# Minibinder design against a Methanospirillum PKD domain-containing protein

Target sequence: MQPPHVTGYSTTPFEISPGVNDTAPLVPQKPVTINATANDWGNIVPTGNSSYQSYTNQTFITQSKPGADLTDVVVDSASKGNIPSWTFTDLTENHDIETIGNPAPGQVHVFFTASQRYGEKPLTVAFSSEQSFGSPTSWYWQFGDGCTNTTQNPIHTYESPGTYTVSLRASNGKTGGYSAWNNYITVTDG

Starting binder: MKIDLSKYDSVNVEYSRDEDSGDIDSINVSATKDDKIIDLATFTDGVSGIVDIVLEDGEPKFIRR

Folding the sequences together gives this model.
């Protein structure tokens, strides 16, 4: 009886002795991809379309964003419900996983960005809160150097070297929130 | 509640107000670390009488009536 020929591994139950003809490359060589996504209210870690070694296990942490509900985790087009994680075992094929959250209507979710986070003094940074959810109508920025601002998209110049924690509080009158990012801006002497 | 900001990349607070009283009636506190979201606290009971949340020295403080 001939052993079966398989790509990258043997399927025949056979005891292997060191130094015998099992030195042939039998390991599956093609990686698999997993596309990990989330909607605007979900979160998934790790995220993105990534390659993984075949026959490994990969675990994804599935969450909602703060103030939202985790509604579903969809694995290969199949709903799994509100679960905190998913593990793909013994990877042999490509997969998709999507985390689906659902916001409370009108809940402010504070999110801000900066045009740059690192540079030599004086460092001018354009901050934006345009991607915040919940239609905020008031803003209060603290740039970490003692300066503040109440506009949606302020421009601020850091005059001294240091690392700065930046925070934003925003509200729509009924709901609100704040976000504080530790060491968000780094300014150097040059 | 006391949060050590140095343990996290960010700290986030979200809240809503009761329509009739104007008091805050729910508060969610979370953090991020290495792209993971960590739920630190959720308050939906016993928050009656909280009228504002402010940031002092990077920590959320609850202001009561």
């Amino acid at each position: 009886m001939q052993p079966p020929h398989v790509t990258g591994y043997s399927t025949t139950p056979f005891e292997i002795s060191p130094g015998v003809n099992d030195t042939a490359p039998l390991v599956p060589q093609k990686p698999v991809t997993i596309n990990a996504t989330a909607n605007d209210w979900g979160n998934i870690v790790p995220t993105g379309n990534s390659s993984y070694q075949s026959y490994t296990n990969q675990t994804f942490i599935t969450q909602s964003k703060p103030g939202a509900d985790l509604t579903d985790v969809v694995v290969d087009s199949a709903s799994k419900g509100n679960i905190p994680s998913w593990t793909f075992t013994d990877l042999t094929e490509n997969h998709d996983i999507e985390t689906i959250g659902n916001p409370a209507p009108g809940q402010v979710h504070v999110f801000f960005t900066a045009s740059q986070r690192y540079g030599e003094k004086p460092l001018t940074v354009a901050f934006s809160s345009e991607q915040s959810f919940g239609s905020p109508t008031s803003w209060y920025w603290q740039f970490g150097d003692g300066c503040t601002n109440t506009t949606q998209n302020p421009i601020h110049t850091y005059e001294s070297p240091g690392t700065y924690t930046v925070s934003l509080r925003a509200s729509n009158g009924k709901t609100g929130g704040y976000s504080a990012w530790n060491n968000y801006i780094t300014v150097t002497d040059g | 509640m006391k949060i050590d900001l140095s343990k996290y990349d960010s700290v986030n607070v979200e809240y809503s107000r009761d329509e009739d009283s104007g008091d805050i009636d729910s508060i969610n506190v979370s953090a991020t670390k290495d792209d993971k979201i960590i739920d630190l606290a959720t308050f939906t009971d016993g928050v009656s009488g909280i009228v504002d949340i402010v940031l002092e020295d990077g920590e959320p403080k609850f202001i009561r009536r």

All structures and binding effects described here are computed, not measured.

## Round 1: S16D/D52F/L55I

With S16D/D52F/L55I in the binder, computed binding goes down sharply, and no reliable pose emerges. Binder S16 originally lies against target T175, D52 forms a salt bridge with target R169, and L55 rests on target Y178. Phenylalanine cannot keep that salt bridge, a plausible cost, though the other edits may contribute. The starting design remains the running best.

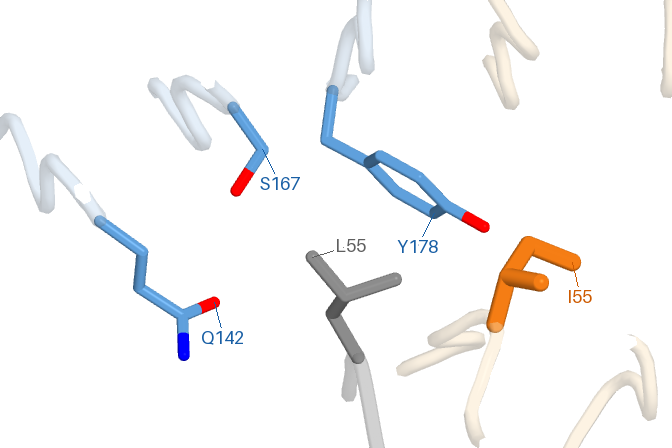
L55I overlaid on the earlier pose near target Q142, S167 and Y178, with the old side chain gray, the new one orange and target residues blue. Throughout, dashed lines are the polar contacts of just the one model drawn; only those that persist from model to model count as bonds in the text.

## Round 2: E14F/F43Q/V47A

Predicted affinity is higher for E14F/F43Q/V47A, which becomes the running best. At binder strand position 14, phenylalanine gives up glutamate's hydrogen bond to target H109 but still lies against that residue. Binder N28 also gains contact with target P66. Loop positions 43 and 47 make no lasting target contact before or after. An aromatic ring may suit the surface beside H109, but its effect is not isolated.

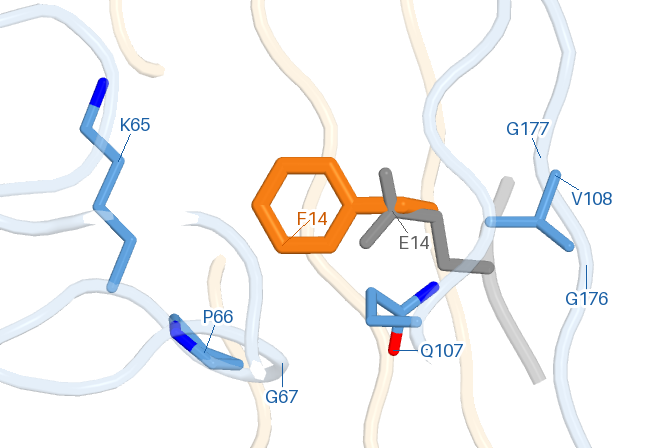
E14F among target K65, P66, G67, Q107 and V108.

## Round 3: L5Q/S16M

L5Q/S16M is expected to reduce affinity and is dropped. Binder loop residue L5 sits against target A180, whereas glutamine makes a backbone hydrogen bond to target N182, as binder Y8 now does too. M16 settles against target T175, which serine only grazes. The new contacts may not make up for losing leucine's nonpolar packing.

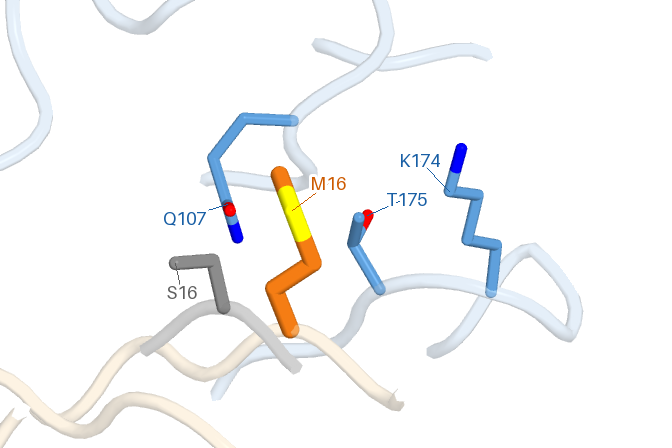
S16M beside target Q107, K174 and T175.

## Round 4: V13I/E56N/G58A

V13I/E56N/G58A leaves computed binding about the same, so the running best stands. Like valine, binder I13 pairs its backbone with target Y178 and leans on that residue, consistent with both side chains favoring strands. Position 56 stays off the target, and A58 loses glycine's backbone hydrogen bond to Y178. Binder E19 loses its salt bridge with target K174, and binder N28 and T42 leave target P66, all without an evident net cost.

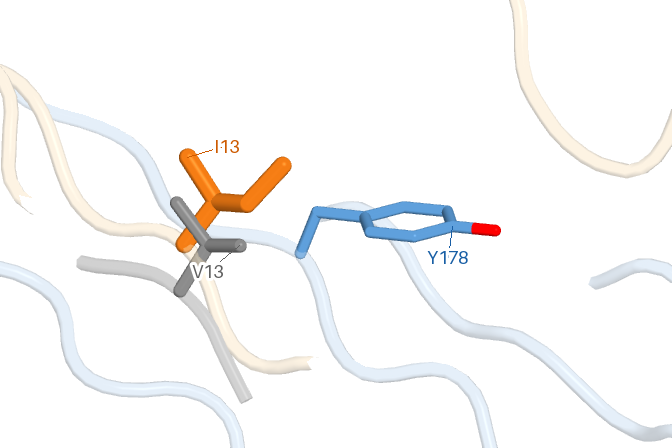
V13I next to target Y178.

## Round 5: D9L/S10M/T42L

The modelled interaction gets weaker with D9L/S10M/T42L, and the edits are set aside. Binder L9 keeps the backbone pairing with target N182, and M10 lies against target W181 as serine does. L42, however, loses threonine's contact with target P66. The pose shifts: binder S6 gains a backbone hydrogen bond to N182, while binder L55 and P60 come away from target Y178. Losing that packing may explain the decline.

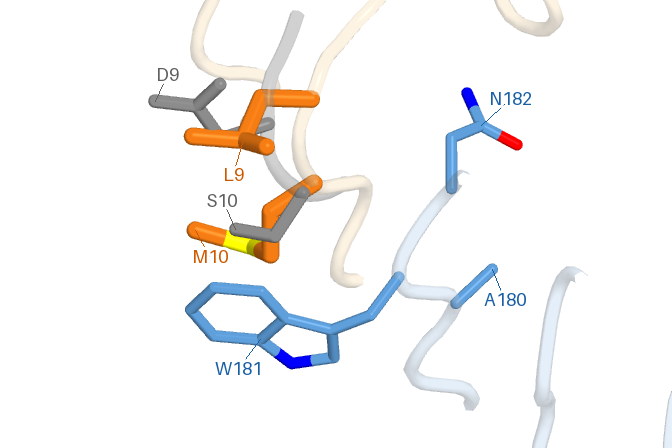
D9L and S10M opposite target A180, W181 and N182.

## Round 6: S10W/T42W

S10W/T42W ranks lower than the running best and is not kept. Binder W10 maintains contact with target W181 and adds a hydrogen bond to target S179, but binder N12 loses its own bond to S179. W42 preserves the contact with target P66, and binder D39 gains a salt bridge with target K65. These exchanges do not clearly explain the result.

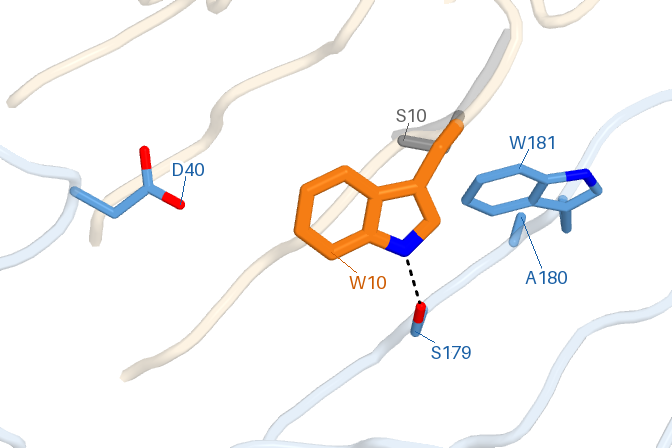
S10W near target D40, S179, A180 and W181.

## Round 7: L5F/Y15V/E19D

For L5F/Y15V/E19D, predicted affinity is much lower, with no dependable pose, and the running best is unchanged. There, binder Y15 lies across target T175 and G176, pairs backbones with G176 and makes a backbone hydrogen bond to target Q107. Glycine leaves room for a large ring, which valine probably cannot replace. The other edits may disturb binder L5's contact with target A180 and binder E19's salt bridge with target K174.

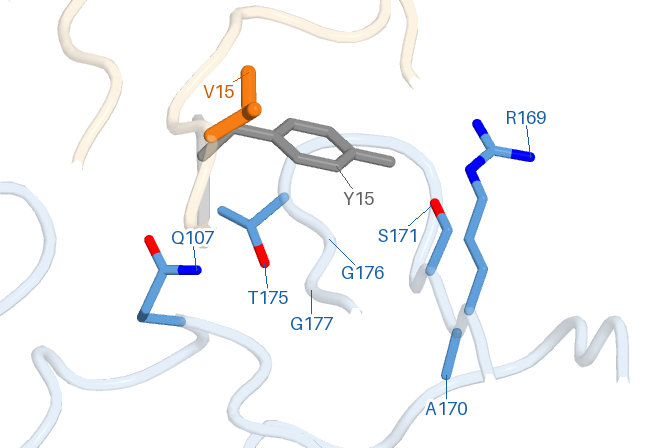
Y15V overlaid on the earlier pose, near target Q107, R169 and T175 to G177.

## Round 8: S16L/E19D/P60F

S16L/E19D/P60F is expected to reduce affinity greatly and is discarded. The variant cannot be placed reliably, so only the old contacts offer clues. Binder S16 just brushes target Q107, K174 and T175, E19 pairs with the charge of K174, and P60 rests against target Y178. The shorter aspartate may reach the lysine poorly, or the larger residues at 16 and 60 may fit badly.

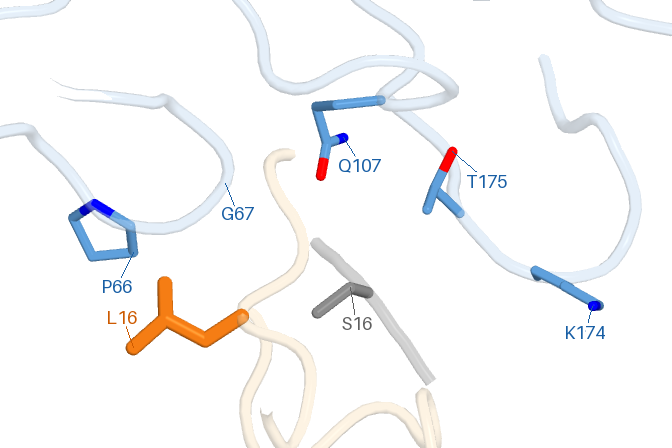
S16L overlaid on the earlier pose beside target Q107, K174 and T175.

## Round 9: S10E/E56H/E59Y

Computed binding goes down steeply with S10E/E56H/E59Y, which yields no trustworthy pose and is dropped. Binder S10 sits against target W181, while E56 has no lasting target contact and E59 only skims target Y178. A charge beside the tryptophan could be unfavorable. Methionine, tryptophan and glutamate at position 10 have all appeared in lower-ranked variants, hinting that small serine fits best, although each came with other edits.

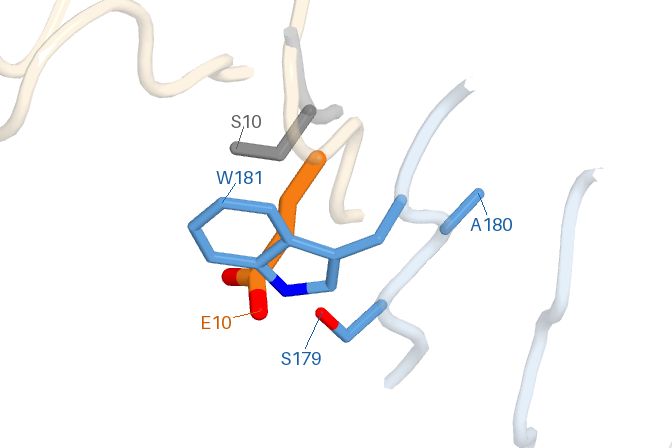
S10E overlaid on the earlier pose, facing target S179, A180 and W181.

## Round 10: Y15S/P60G

Y15S/P60G ranks far lower and has no convincing pose, leaving the running best in place. Serine removes the binder ring that covers target T175 and G176. Glycine removes the proline that meets target Y178 and makes the backbone more flexible. Stripping packing from both sites is a likely cause.

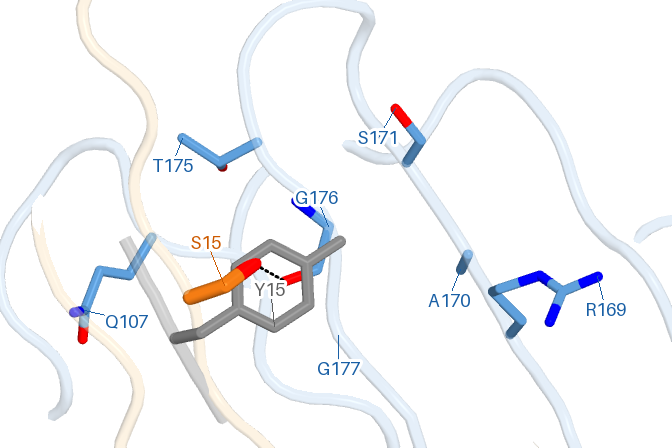
Y15S near target Q107, R169 and T175 to G177.

## Round 11: V13P/S26H/L55Q

The modelled interaction gets much weaker with V13P/S26H/L55Q, which lacks a reliable pose and is not kept. Binder V13 pairs its backbone with target Y178. Proline has no amide hydrogen to donate, so it probably interrupts this strand pairing. Glutamine also puts a polar group where binder L55 meets target R169 and Y178, and histidine adds bulk where binder S26 grazes target P66.

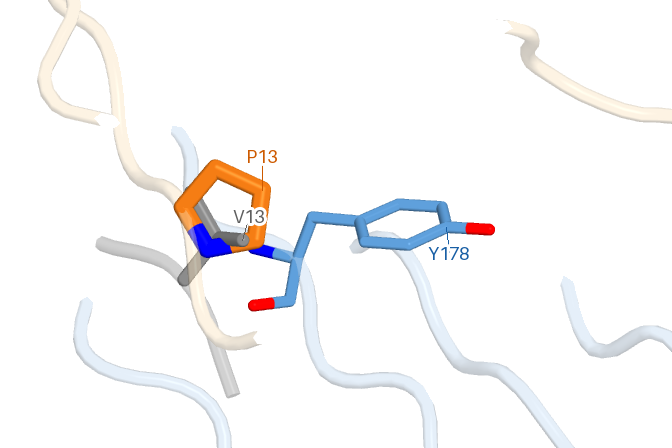
V13P beside target Y178.

## Round 12: K33L/T44I

K33L/T44I is expected to enhance affinity and becomes the running best. Binder strand position 33 has no lasting target contact as either lysine or leucine. In the loop, I44 loses threonine's contact with target P66, and binder N28 loses its P66 contact too. The contacts do not explain the gain, which might arise within the binder's own fold.

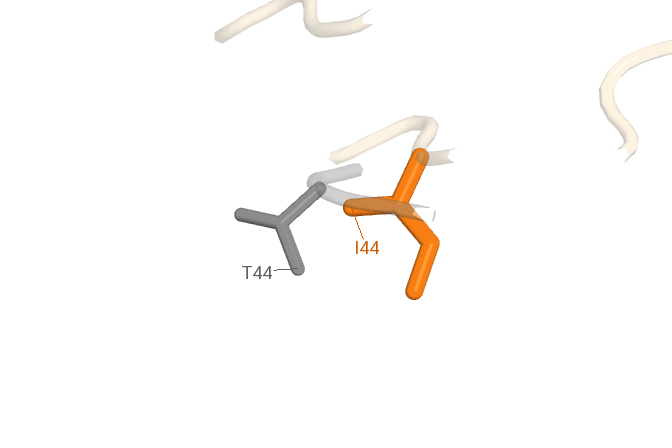
T44I with the old binder overlaid on the new pose, and no target residue close enough to draw.

## Round 13: L5K/V13L/Y15A

Predicted affinity is far lower with L5K/V13L/Y15A, so these edits are dropped. Binder K5 lies against target N182 as leucine does. L13 still touches target Y178 but loses the backbone pairing. A15 only grazes target Q107 and G176, without tyrosine's hydrogen bonds. Binder F14 also leaves Q107, and binder R17 loses its backbone pairing with target K174. Much of the strand thus comes loose, consistent with the losses whenever Y15 is made smaller, though that change is never tested alone.

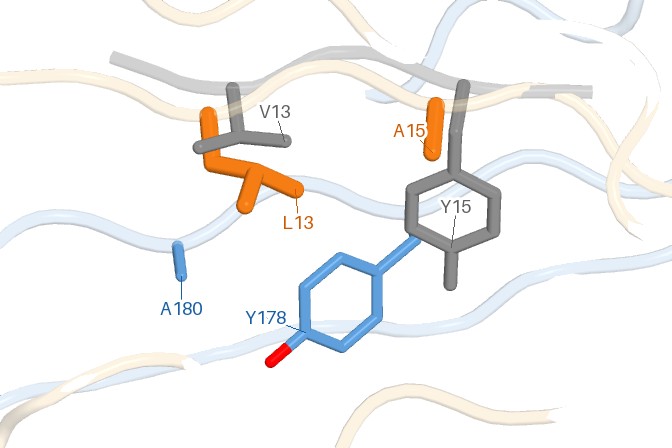
Y15A and V13L near target Y178 and A180, with the old binder overlaid on the new pose.

## Round 14: R17Y/I37Q/L55Y

R17Y/I37Q/L55Y ranks about level with the running best, which is retained. Binder Y17 keeps the backbone pairing with target K174 and adds packing against it. Y55 meets target Y178 as leucine does, and Q37 loses only a glancing contact with target K65. Positions 17 and 55 appear to tolerate an aromatic ring.

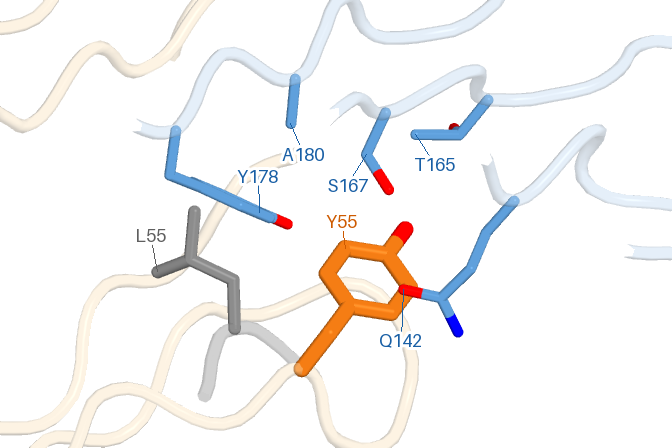
L55Y among target Q142, T165, S167, Y178 and A180.

## Round 15: A41N/D52E/P60I

With A41N/D52E/P60I, computed binding goes up sharply, and the variant becomes the running best. Binder D52 and P60 have by now lost their lasting target contacts. E52 restores the salt bridge with target R169, plausibly through its longer reach, and I60 brings a branched nonpolar side chain against target Y178. Loop position 41 stays off the target. Either restored contact could drive the gain.

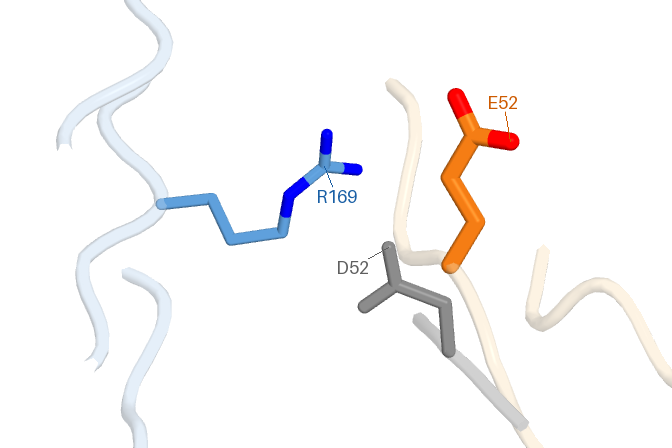
D52E facing target R169, with the old binder overlaid on the new pose.

## Round 16: V11L/E52K

V11L/E52K makes the modelled interaction much weaker and is not carried forward. Binder L11 keeps the backbone pairing with target A180, although binder L5 loses contact with target N182. K52 loses the salt bridge with target R169 and has no lasting target contact. Replacing an acid with a positive charge near arginine is the likeliest cause, but V11L may contribute.

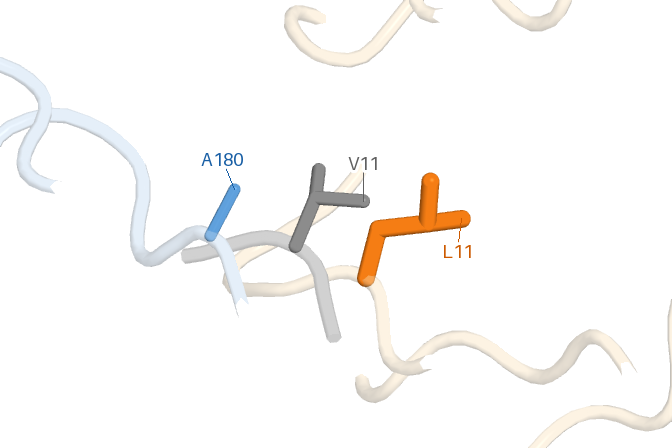
V11L next to target A180.

## What the predictions favor

The overall best design comes from round 15 and carries E14F/K33L/A41N/F43Q/T44I/V47A/D52E/P60I. It ranks far higher than the start, and its interface is predicted with confidence.

Final binder: MKIDLSKYDSVNVFYSRDEDSGDIDSINVSATLDDKIIDLNTQIDGASGIVEIVLEDGEIKFIRR

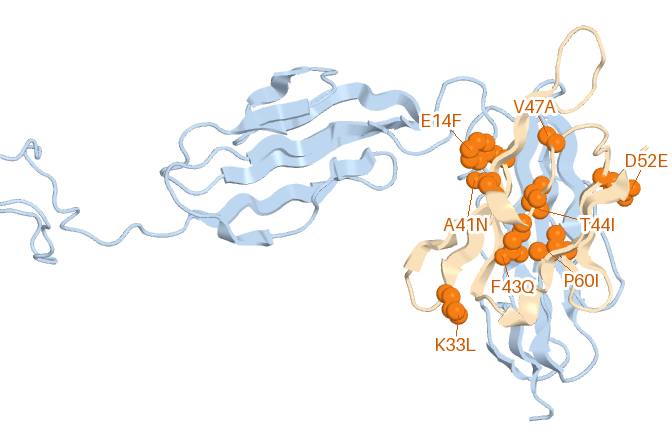
The final complex, with the target pale blue, the binder pale orange and side chains that differ from the start as orange spheres.

The predictions favor an unbroken binder strand in which D9, V11, V13, Y15 and R17 pair backbones with target N182, A180, Y178, G176 and K174, respectively. Position 13 suits a beta-branched residue, valine or isoleucine. Position 15 favors tyrosine's large ring over target G176 and G177, and F14 offers another ring to target P66, G67, Q107 and H109. Small S10 sits against target W181, polar N12 hydrogen bonds to target S179, and nonpolar L5 meets target T165, A180 and N182.

Beside this strand, the models favor glutamate at binder position 52 for target R169, and nonpolar I53 and I60 against target Y178. The backbone hydrogen bonds from binder I53 to R169 and from binder L55 to target Q142 add support.

The predictions argue against proline in the pairing strand, a smaller residue at 15, a positive charge at 52 and, more tentatively, larger residues at 10 and 16. Because every round combines edits, these preferences for individual positions remain inferences.